Designing a minibinder against the S-Ena endospore appendage

The site on the S-Ena type endospore appendage of Bacillales is mostly beta strand, with aliphatic and aromatic side chains lying among lysines and arginines. A binder has to cover the greasy patches without stranding charges or backbone polar groups away from water. All structures and changes in binding here come from prediction, and none from experiment.

Target: MKKKCKRKKNIECNRICHSKKRKRIKKCPRDSRTRKTLIKKLICIHRCVPINQKCDAATTQTYFYVASDSSEKNPSGTVTIINTSKSCTMQITITKSSSDHESVDVGPNSSFTAIVANLQSVKILCKGQSNNDFDCTGSMELDLHYILMF

Starting design: GDDPNVARILRPDGGNGLELRIQRLDPDDVRRLRIQAIRRPADPAAAATQPAEVREVETDFASVDEAVAYLDRLLAAIQAGAPFEELL

The two are predicted to dock like this:
Amino acid sequence: MKKKCKRKKNIECNRICHSKKRKRIKKCPRDSRTRKTLIKKLICIHRCVPINQKCDAATTQTYFYVASDSSEKNPSGTVTIINTSKSCTMQITITKSSSDHESVDVGPNSSFTAIVANLQSVKILCKGQSNNDFDCTGSMELDLHYILMF
Amino acid sequence: GDDPNVARILRPDGGNGLELRIQRLDPDDVRRLRIQAIRRPADPAAAATQPAEVREVETDFASVDEAVAYLDRLLAAIQAGAPFEELL
């Protein structure tokens, strides 16, 4: 659903370039006739990423990462982790811009949702009740948005 | 730093990340763009040691309307999950 931006409604919308004397209310035409045009777009990404790793309390896997060389514009939105493991706990580390970190444990057959600003990475370490290499399984659902400006 | 002529979108793609990079070739002219679709491993250590897969186009649209329409179609394809091989 790409209609999230329609909240700006209203009475003024009915008066685009309208009056009895044809007074023009200047709205930026989408097709600007100038050579310099700012593009501003809202982009929504929804992805489900499978989680499958060893429950070894040692291996951290990265499921999302922004490698920004020339831009600090990280997406914002929600990260949902669903742990379908029978016995493994997922230690989720969410990194935001400026190396701000949050960690949370998600137990077996449980889920977690975070609302994040400026998401940089999502990393998962799986821990068991014993030091066995059980399968740590689940899914990560990302609902992210970018405001592209260029 | 932050380059106002460049925009990037990342989309997870299995064990990889898909980056769409949109760059103005002329800061005053949206009709001339360099657009890259880049596929890398999601893991940064692997991404640092493996060559990225790149698909690239440069545009020279006849009008701003054509440029905006192309961008809208490309961005819709990204949001719909179009595979890397079908982009650009």
């Amino acid at each position: 659903m790409k209609k999230k931006c329609k909240r700006k409604k209203n009475i003024e919308c009915n008066r685009i370039c309208h009056s009895k004397k044809r007074k023009r209310i200047k709205k930026c035409p989408r097709d600007s006739r100038t050579r310099k045009t700012l593009i501003k777009k809202l982009i929504c990404i929804h992805r489900c990423v499978p989680i499958n790793q060893k429950c070894d309390a040692a291996t951290t896997q990265t499921y999302f990462y922004v490698a920004s060389d020339s831009s600090e514009k990280n997406p914002s939105g929600t990260v949902t982790i669903i742990n379908t493991s029978k016995s493994c706990t997922m230690q989720i580390t969410i990194t935001k811009s400026s190396s701000d970190h949050e960690s949370v444990d998600v137990g077996p057959n449980s889920s977690f949702t975070a609302i994040v600003a400026n998401l940089q990475s999502v990393k998962i370490l799986c821990k068991g009740q014993s030091n066995n290499d059980f399968d740590c399984t689940g899914s990560m659902e990302l609902d992210l948005h970018y405001i592209l400006m260029f | 730093g932050d380059d106002p002529n460049v925009a990037r979108i990342l989309r997870p793609d299995g064990g990889n990340g898909l980056e769409l990079r949109i760059q103005r070739l002329d800061p005053d002219d949206v009709r001339r763009l360099r657009i890259q679709a880049i596929r890398r491993p999601a893991d940064p250590a692997a991404a640092a040691t493996q060559p990225a897969e790149v698909r690239e186009v440069e545009t020279d649209f006849a009008s701003v309307d054509e440029a905006v329409a192309y961008l809208d179609r490309l961005l819709a394809a990204i949001q719909a999950g179009a595979p890397f091989e079908e982009l650009l």

The 88-residue binder initially lays its first strand along target I43, I45, R47, Y146 and L148, while its second helix meets target K41, I43 and F150. Every substitution is made in the binder, on the best design so far, the baseline.

1. The variant with P to A at position 12 is one to drop, predicted to bind far worse. This first-strand proline packs against target R47, V49, F64 and L142, and its backbone hydrogen-bonds to R47. With alanine, no reliable pose emerges, probably because both the ring's nonpolar surface and its backbone restraint are gone.

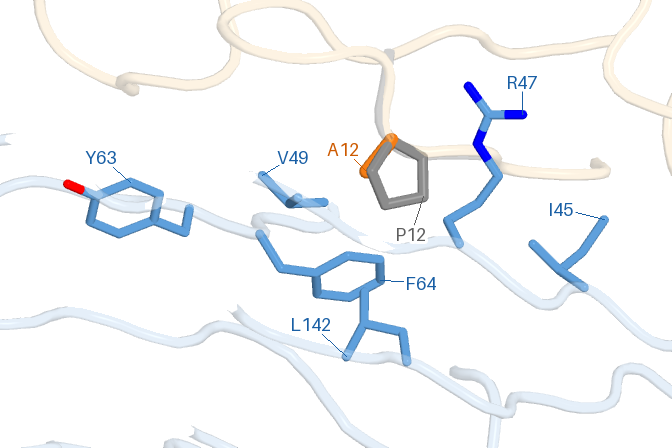
P to A at position 12 near target R47, V49, F64 and L142, with the old side chain gray, the new orange and the target blue. These views use one predicted model apiece and draw its polar contacts as dashes; the text goes by what most predictions agree on, which may be fewer bonds.

2. The model estimates that R to K at position 24 with L to F at position 75 boosts binding greatly, making this the baseline. In the second helix, F75 keeps leucine's contacts with target K41, I43 and L148 and adds F150. In the second strand, K24 still lies against target F150, without arginine's hydrogen bonds to the T37 and F150 backbones. The pose shifts, bringing binder L10 onto target F64. The larger ring plausibly fills the hydrophobic patch better, but neither substitution is tested alone.

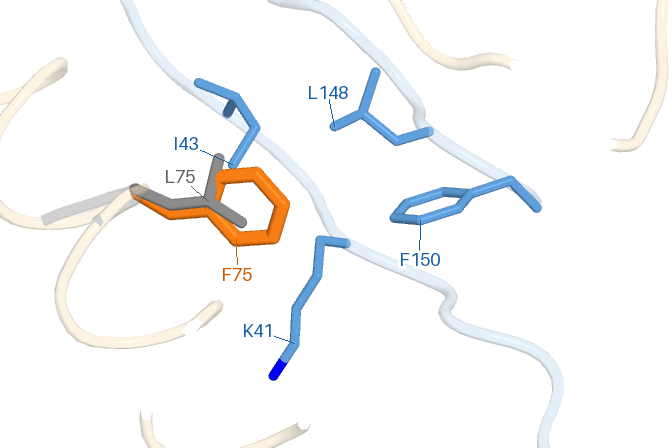
L to F at position 75 among target K41, I43, L148 and F150.

3. With T to V at position 59, predicted binding is preserved, and the baseline stands. Neither side chain at this fourth-strand position makes lasting contact with the target, so trading a hydroxyl for a methyl apparently matters little.

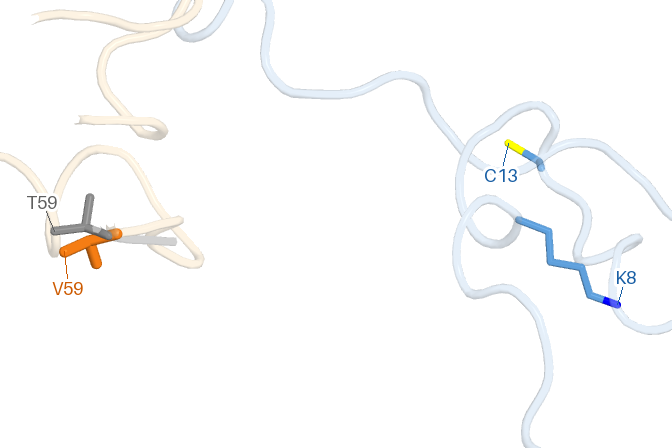
T to V at position 59, with target K8 and C13.

4. Once D to L at position 3 is introduced, the predicted grip is much weaker. The loop aspartate has no stable contact, whereas leucine finds target L38. However, the pose shifts and binder L10 leaves target F64, so the new hydrophobic contact may cost a better placement.

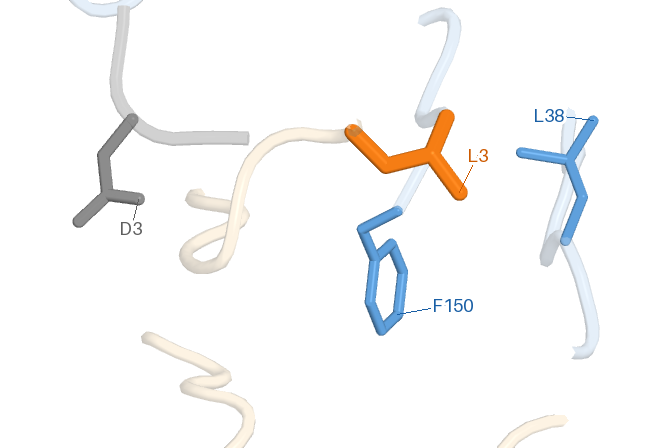
D to L at position 3 near target L38 and F150.

5. It would seem that D to S at position 13 leaves predicted affinity far lower. Both residues only graze target R47, although the aspartate forms a salt bridge with it in the starting design. The binder shifts, its P12 leaving target V49 and its L71 leaving I39. Losing a negative charge beside the arginine may be responsible.

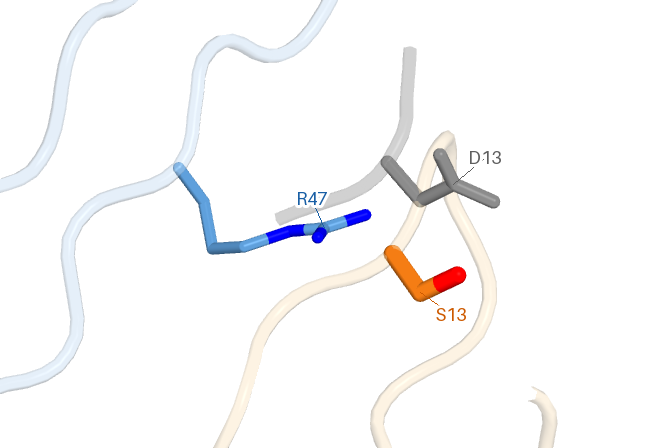
D to S at position 13 beside target R47.

6. The variant with V to E at position 6 looks, in the prediction, like a worse binder than the baseline. Either side chain merely brushes target F150 from the first strand. In the shifted pose, binder G15 and N16 gain hydrogen bonds to the target backbone, but binder L10 and P12 lose target F64 and V49, apparently a poor exchange.

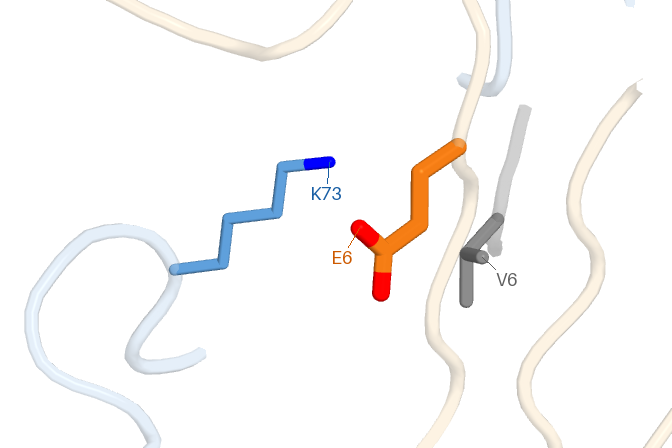
V to E at position 6, with target K73.

7. The variant with E to N at position 58 is dropped, with weaker predicted binding. Neither residue holds onto the target from this fourth-strand position. The pose moves, again giving up target F64 and V49 at binder L10 and P12, for reasons the local contacts do not reveal.

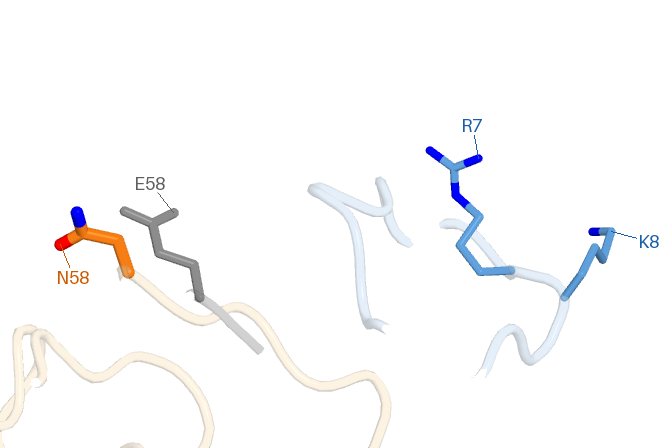
E to N at position 58, with target R7 and K8.

8. The model estimates that E to D at position 58 diminishes binding. Aspartate makes no lasting contact either, while binder L10 slips off target F64 and L71 off I39. Since the charge is retained, charge alone cannot explain the preference for glutamate.

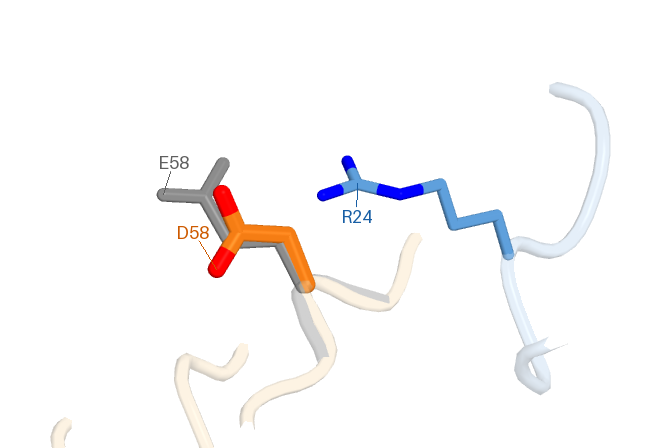
E to D at position 58, with target R24.

9. With F to K at position 75, predicted binding falls sharply. The ring lies against target K41, I43, L148 and F150, and without it the complex has no dependable pose. Lysine would put a positive charge into a greasy patch beside another lysine, a likely double penalty.

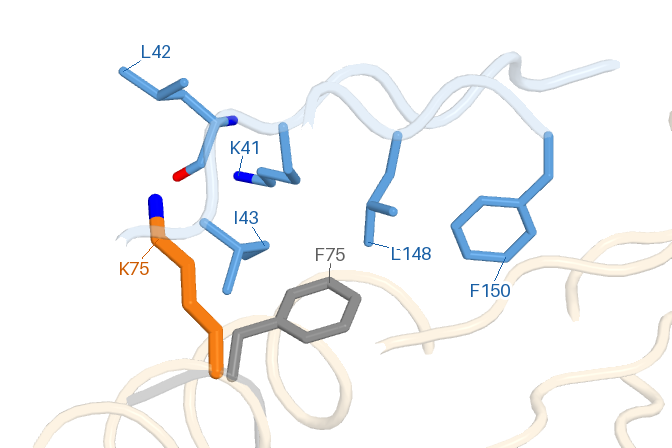
F to K at position 75 among target K41, I43, L148 and F150.

10. Once V to E at position 6 and D to S at position 43 are introduced, the design is predicted to bind far more weakly. Both previously just skim the target; now their backbones hydrogen-bond to target K73 and Y65, respectively. Yet the shifted binder loses packing on target V49, I39 and F150. The glutamate is unfavorable alone, and the serine may compound the loss.

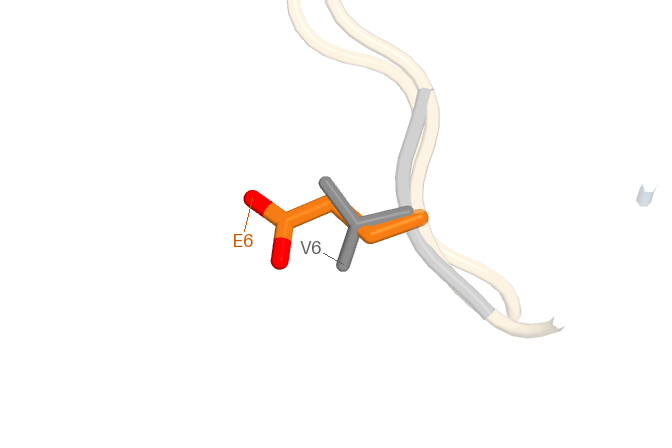
V to E at position 6, with no target residue close enough to draw.

11. It would seem that V to A at position 68 with R to E at position 73 lowers predicted affinity. Both lie in the second helix, where position 68 remains at the fringe of target I39 and position 73 stays unengaged. The binder slides toward target L38, losing the F64 and V49 contacts of its L10 and P12. Neither substitution can be singled out.

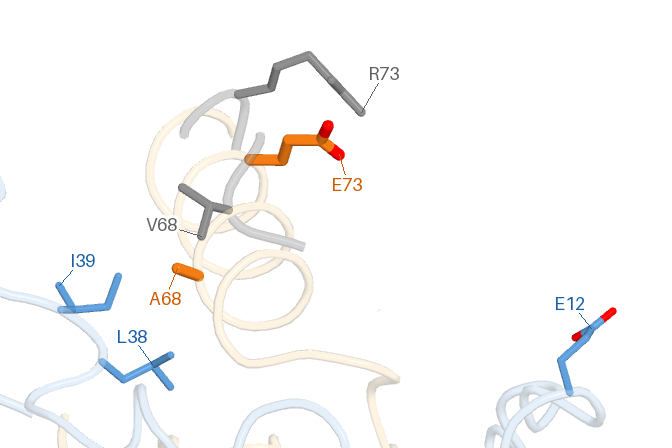
V to A at position 68 and R to E at position 73, with target E12, L38 and I39.

12. The variant with L to F at position 10 looks like a better binder in the model and becomes the baseline. Phenylalanine retains leucine's packing on target F64 and V66 and the backbone hydrogen bond to Y146, and also reaches A67. Broader nonpolar coverage seems to outweigh losing binder I9's contact with target I45 and P12's hydrogen bond to R47.

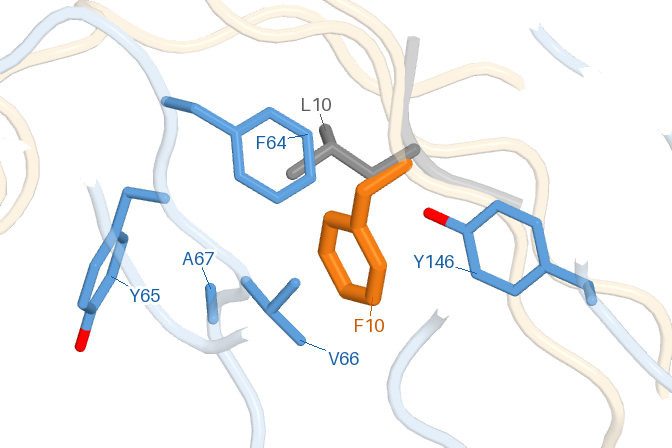
L to F at position 10 against target F64, V66, A67 and Y146.

13. The variant with R to Y at position 8 is discarded, predicted to bind much worse. The first-strand arginine hydrogen-bonds to target S68, whereas tyrosine only rests against it, and the pose shifts. This polar loop residue seems better served by a long, flexible donor.

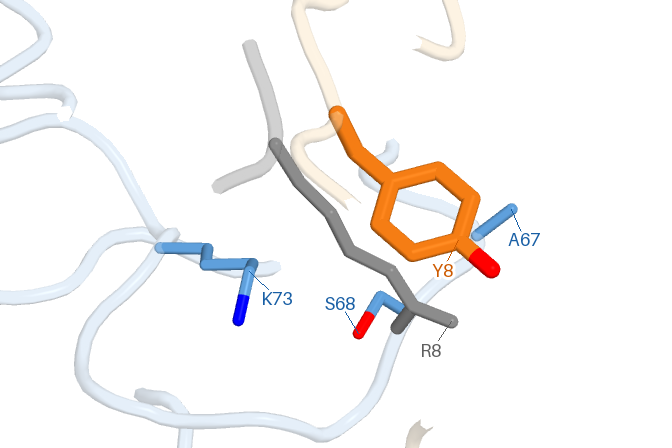
R to Y at position 8 near target A67, S68 and K73.

14. The model estimates that A to P at position 7 with I to E at position 78 greatly diminishes binding. The binder docks differently. Position 7 leaves target L148 and F150, while position 78, formerly grazing target I45, forms a salt bridge with R47. Proline may disrupt the first strand, or glutamate may favor the other pose; the pair cannot tell us which.

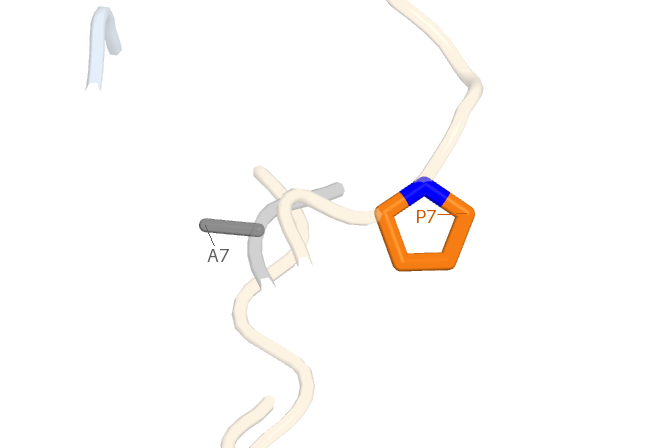
A to P at position 7, with no target residue within drawing range.

15. With P to N at position 4, predicted binding is diminished. The loop proline lightly touches target K73, M149 and F150, while asparagine makes no lasting contact. As the pose shifts, binder D2 loses target K73 and A7 loses F150, suggesting that proline's rigidity helps position this end of the chain.

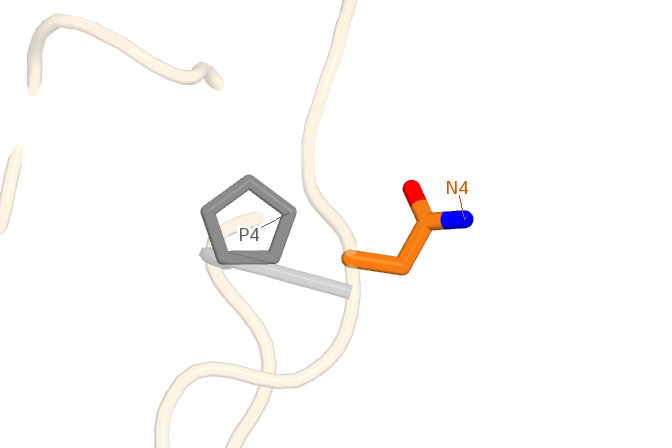
P to N at position 4, with no target residue near enough to show.

16. Once V to A at position 6 and R to A at position 11 are introduced, predicted binding is neither tighter nor weaker, so the baseline stays. Position 6 loses its backbone hydrogen bond to target K73. Position 11 gives up packing on target I45 and R47 but also removes a positive charge near that arginine, and binder I9 regains I45. These effects may cancel.

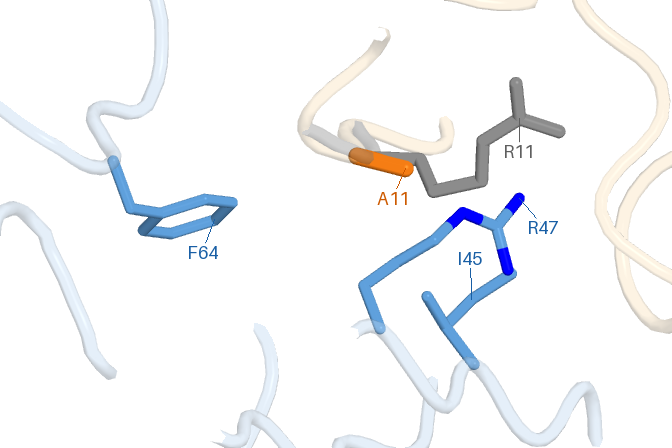
R to A at position 11 near target I45, R47 and F64.

17. It would seem that F to L at position 10 with F to Y at position 75 leaves predicted affinity far lower. No trustworthy pose remains for either ring's hydrophobic contacts. Leucine at position 10 docks well in variant 2, which differs from this one only at position 75. That points to tyrosine, whose hydroxyl may be hard to accommodate among target I43, L148 and F150.

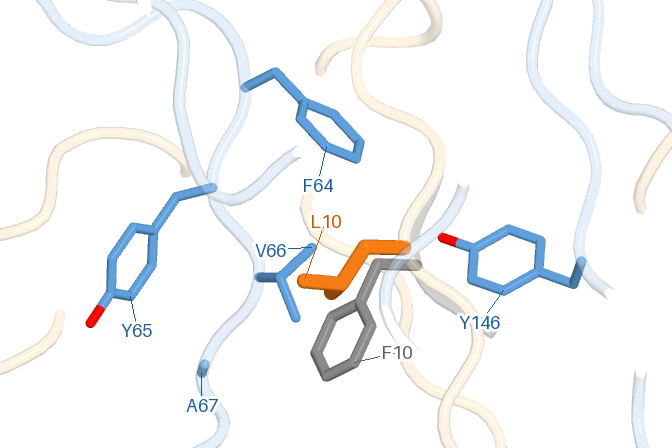
F to L at position 10 near target F64, V66, A67 and Y146.

18. The variant with A to L at position 7 and P to F at position 27 is modelled as a much worse binder than the baseline. Alanine sits against target L148 and F150, and the loop proline just touches target T37. With both enlarged, no convincing pose is found. Crowding at position 7 is plausible, but so is an altered loop.

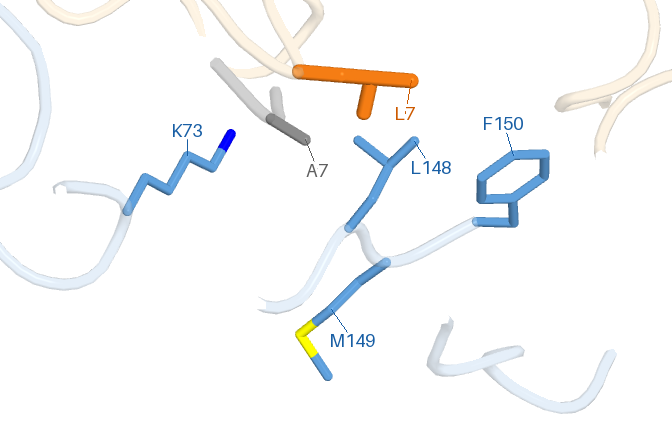
A to L at position 7 near target K73, L148, M149 and F150.

The best design is variant 12, carrying F10, K24 and F75. It is predicted to bind far better than the start, with a confidently modelled interface in which binder K24 also hydrogen-bonds to the target T37 backbone.

Final design: GDDPNVARIFRPDGGNGLELRIQKLDPDDVRRLRIQAIRRPADPAAAATQPAEVREVETDFASVDEAVAYLDRLFAAIQAGAPFEELL

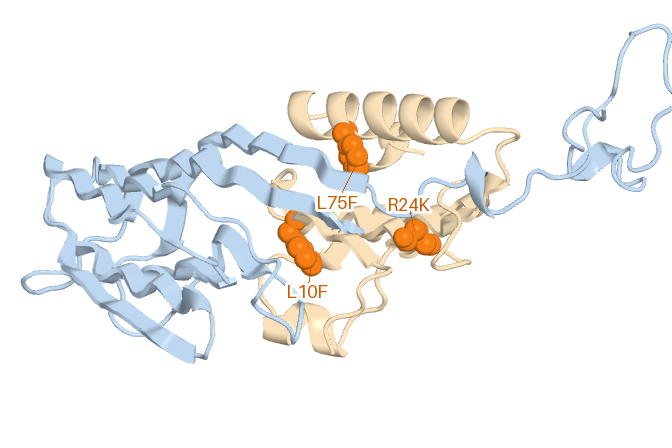
The final complex, target pale blue and binder pale orange, with side chains that differ from the start as orange spheres.

For this target, the predictions favor nonpolar packing at both ends of the interface. At one end, binder F10 covers target F64, V66 and A67, and P12 fits against R47, V49, F64 and L142. At the other, binder F75 spans target K41, I43, L148 and F150, alongside K24 and a small A7. Between them, binder I9 packs on target I43, Y146 and L148. Polar partners line the edges: binder R8 for target S68, D72 for K41, and D13 near R47.

The predictions argue against a charge or hydroxyl at position 75, against shrinking P12, and against replacing D3, P4 or E58 just because they make little contact. A new hydrogen bond or salt bridge is not expected to help if the binder must slide off its hydrophobic patches to form it.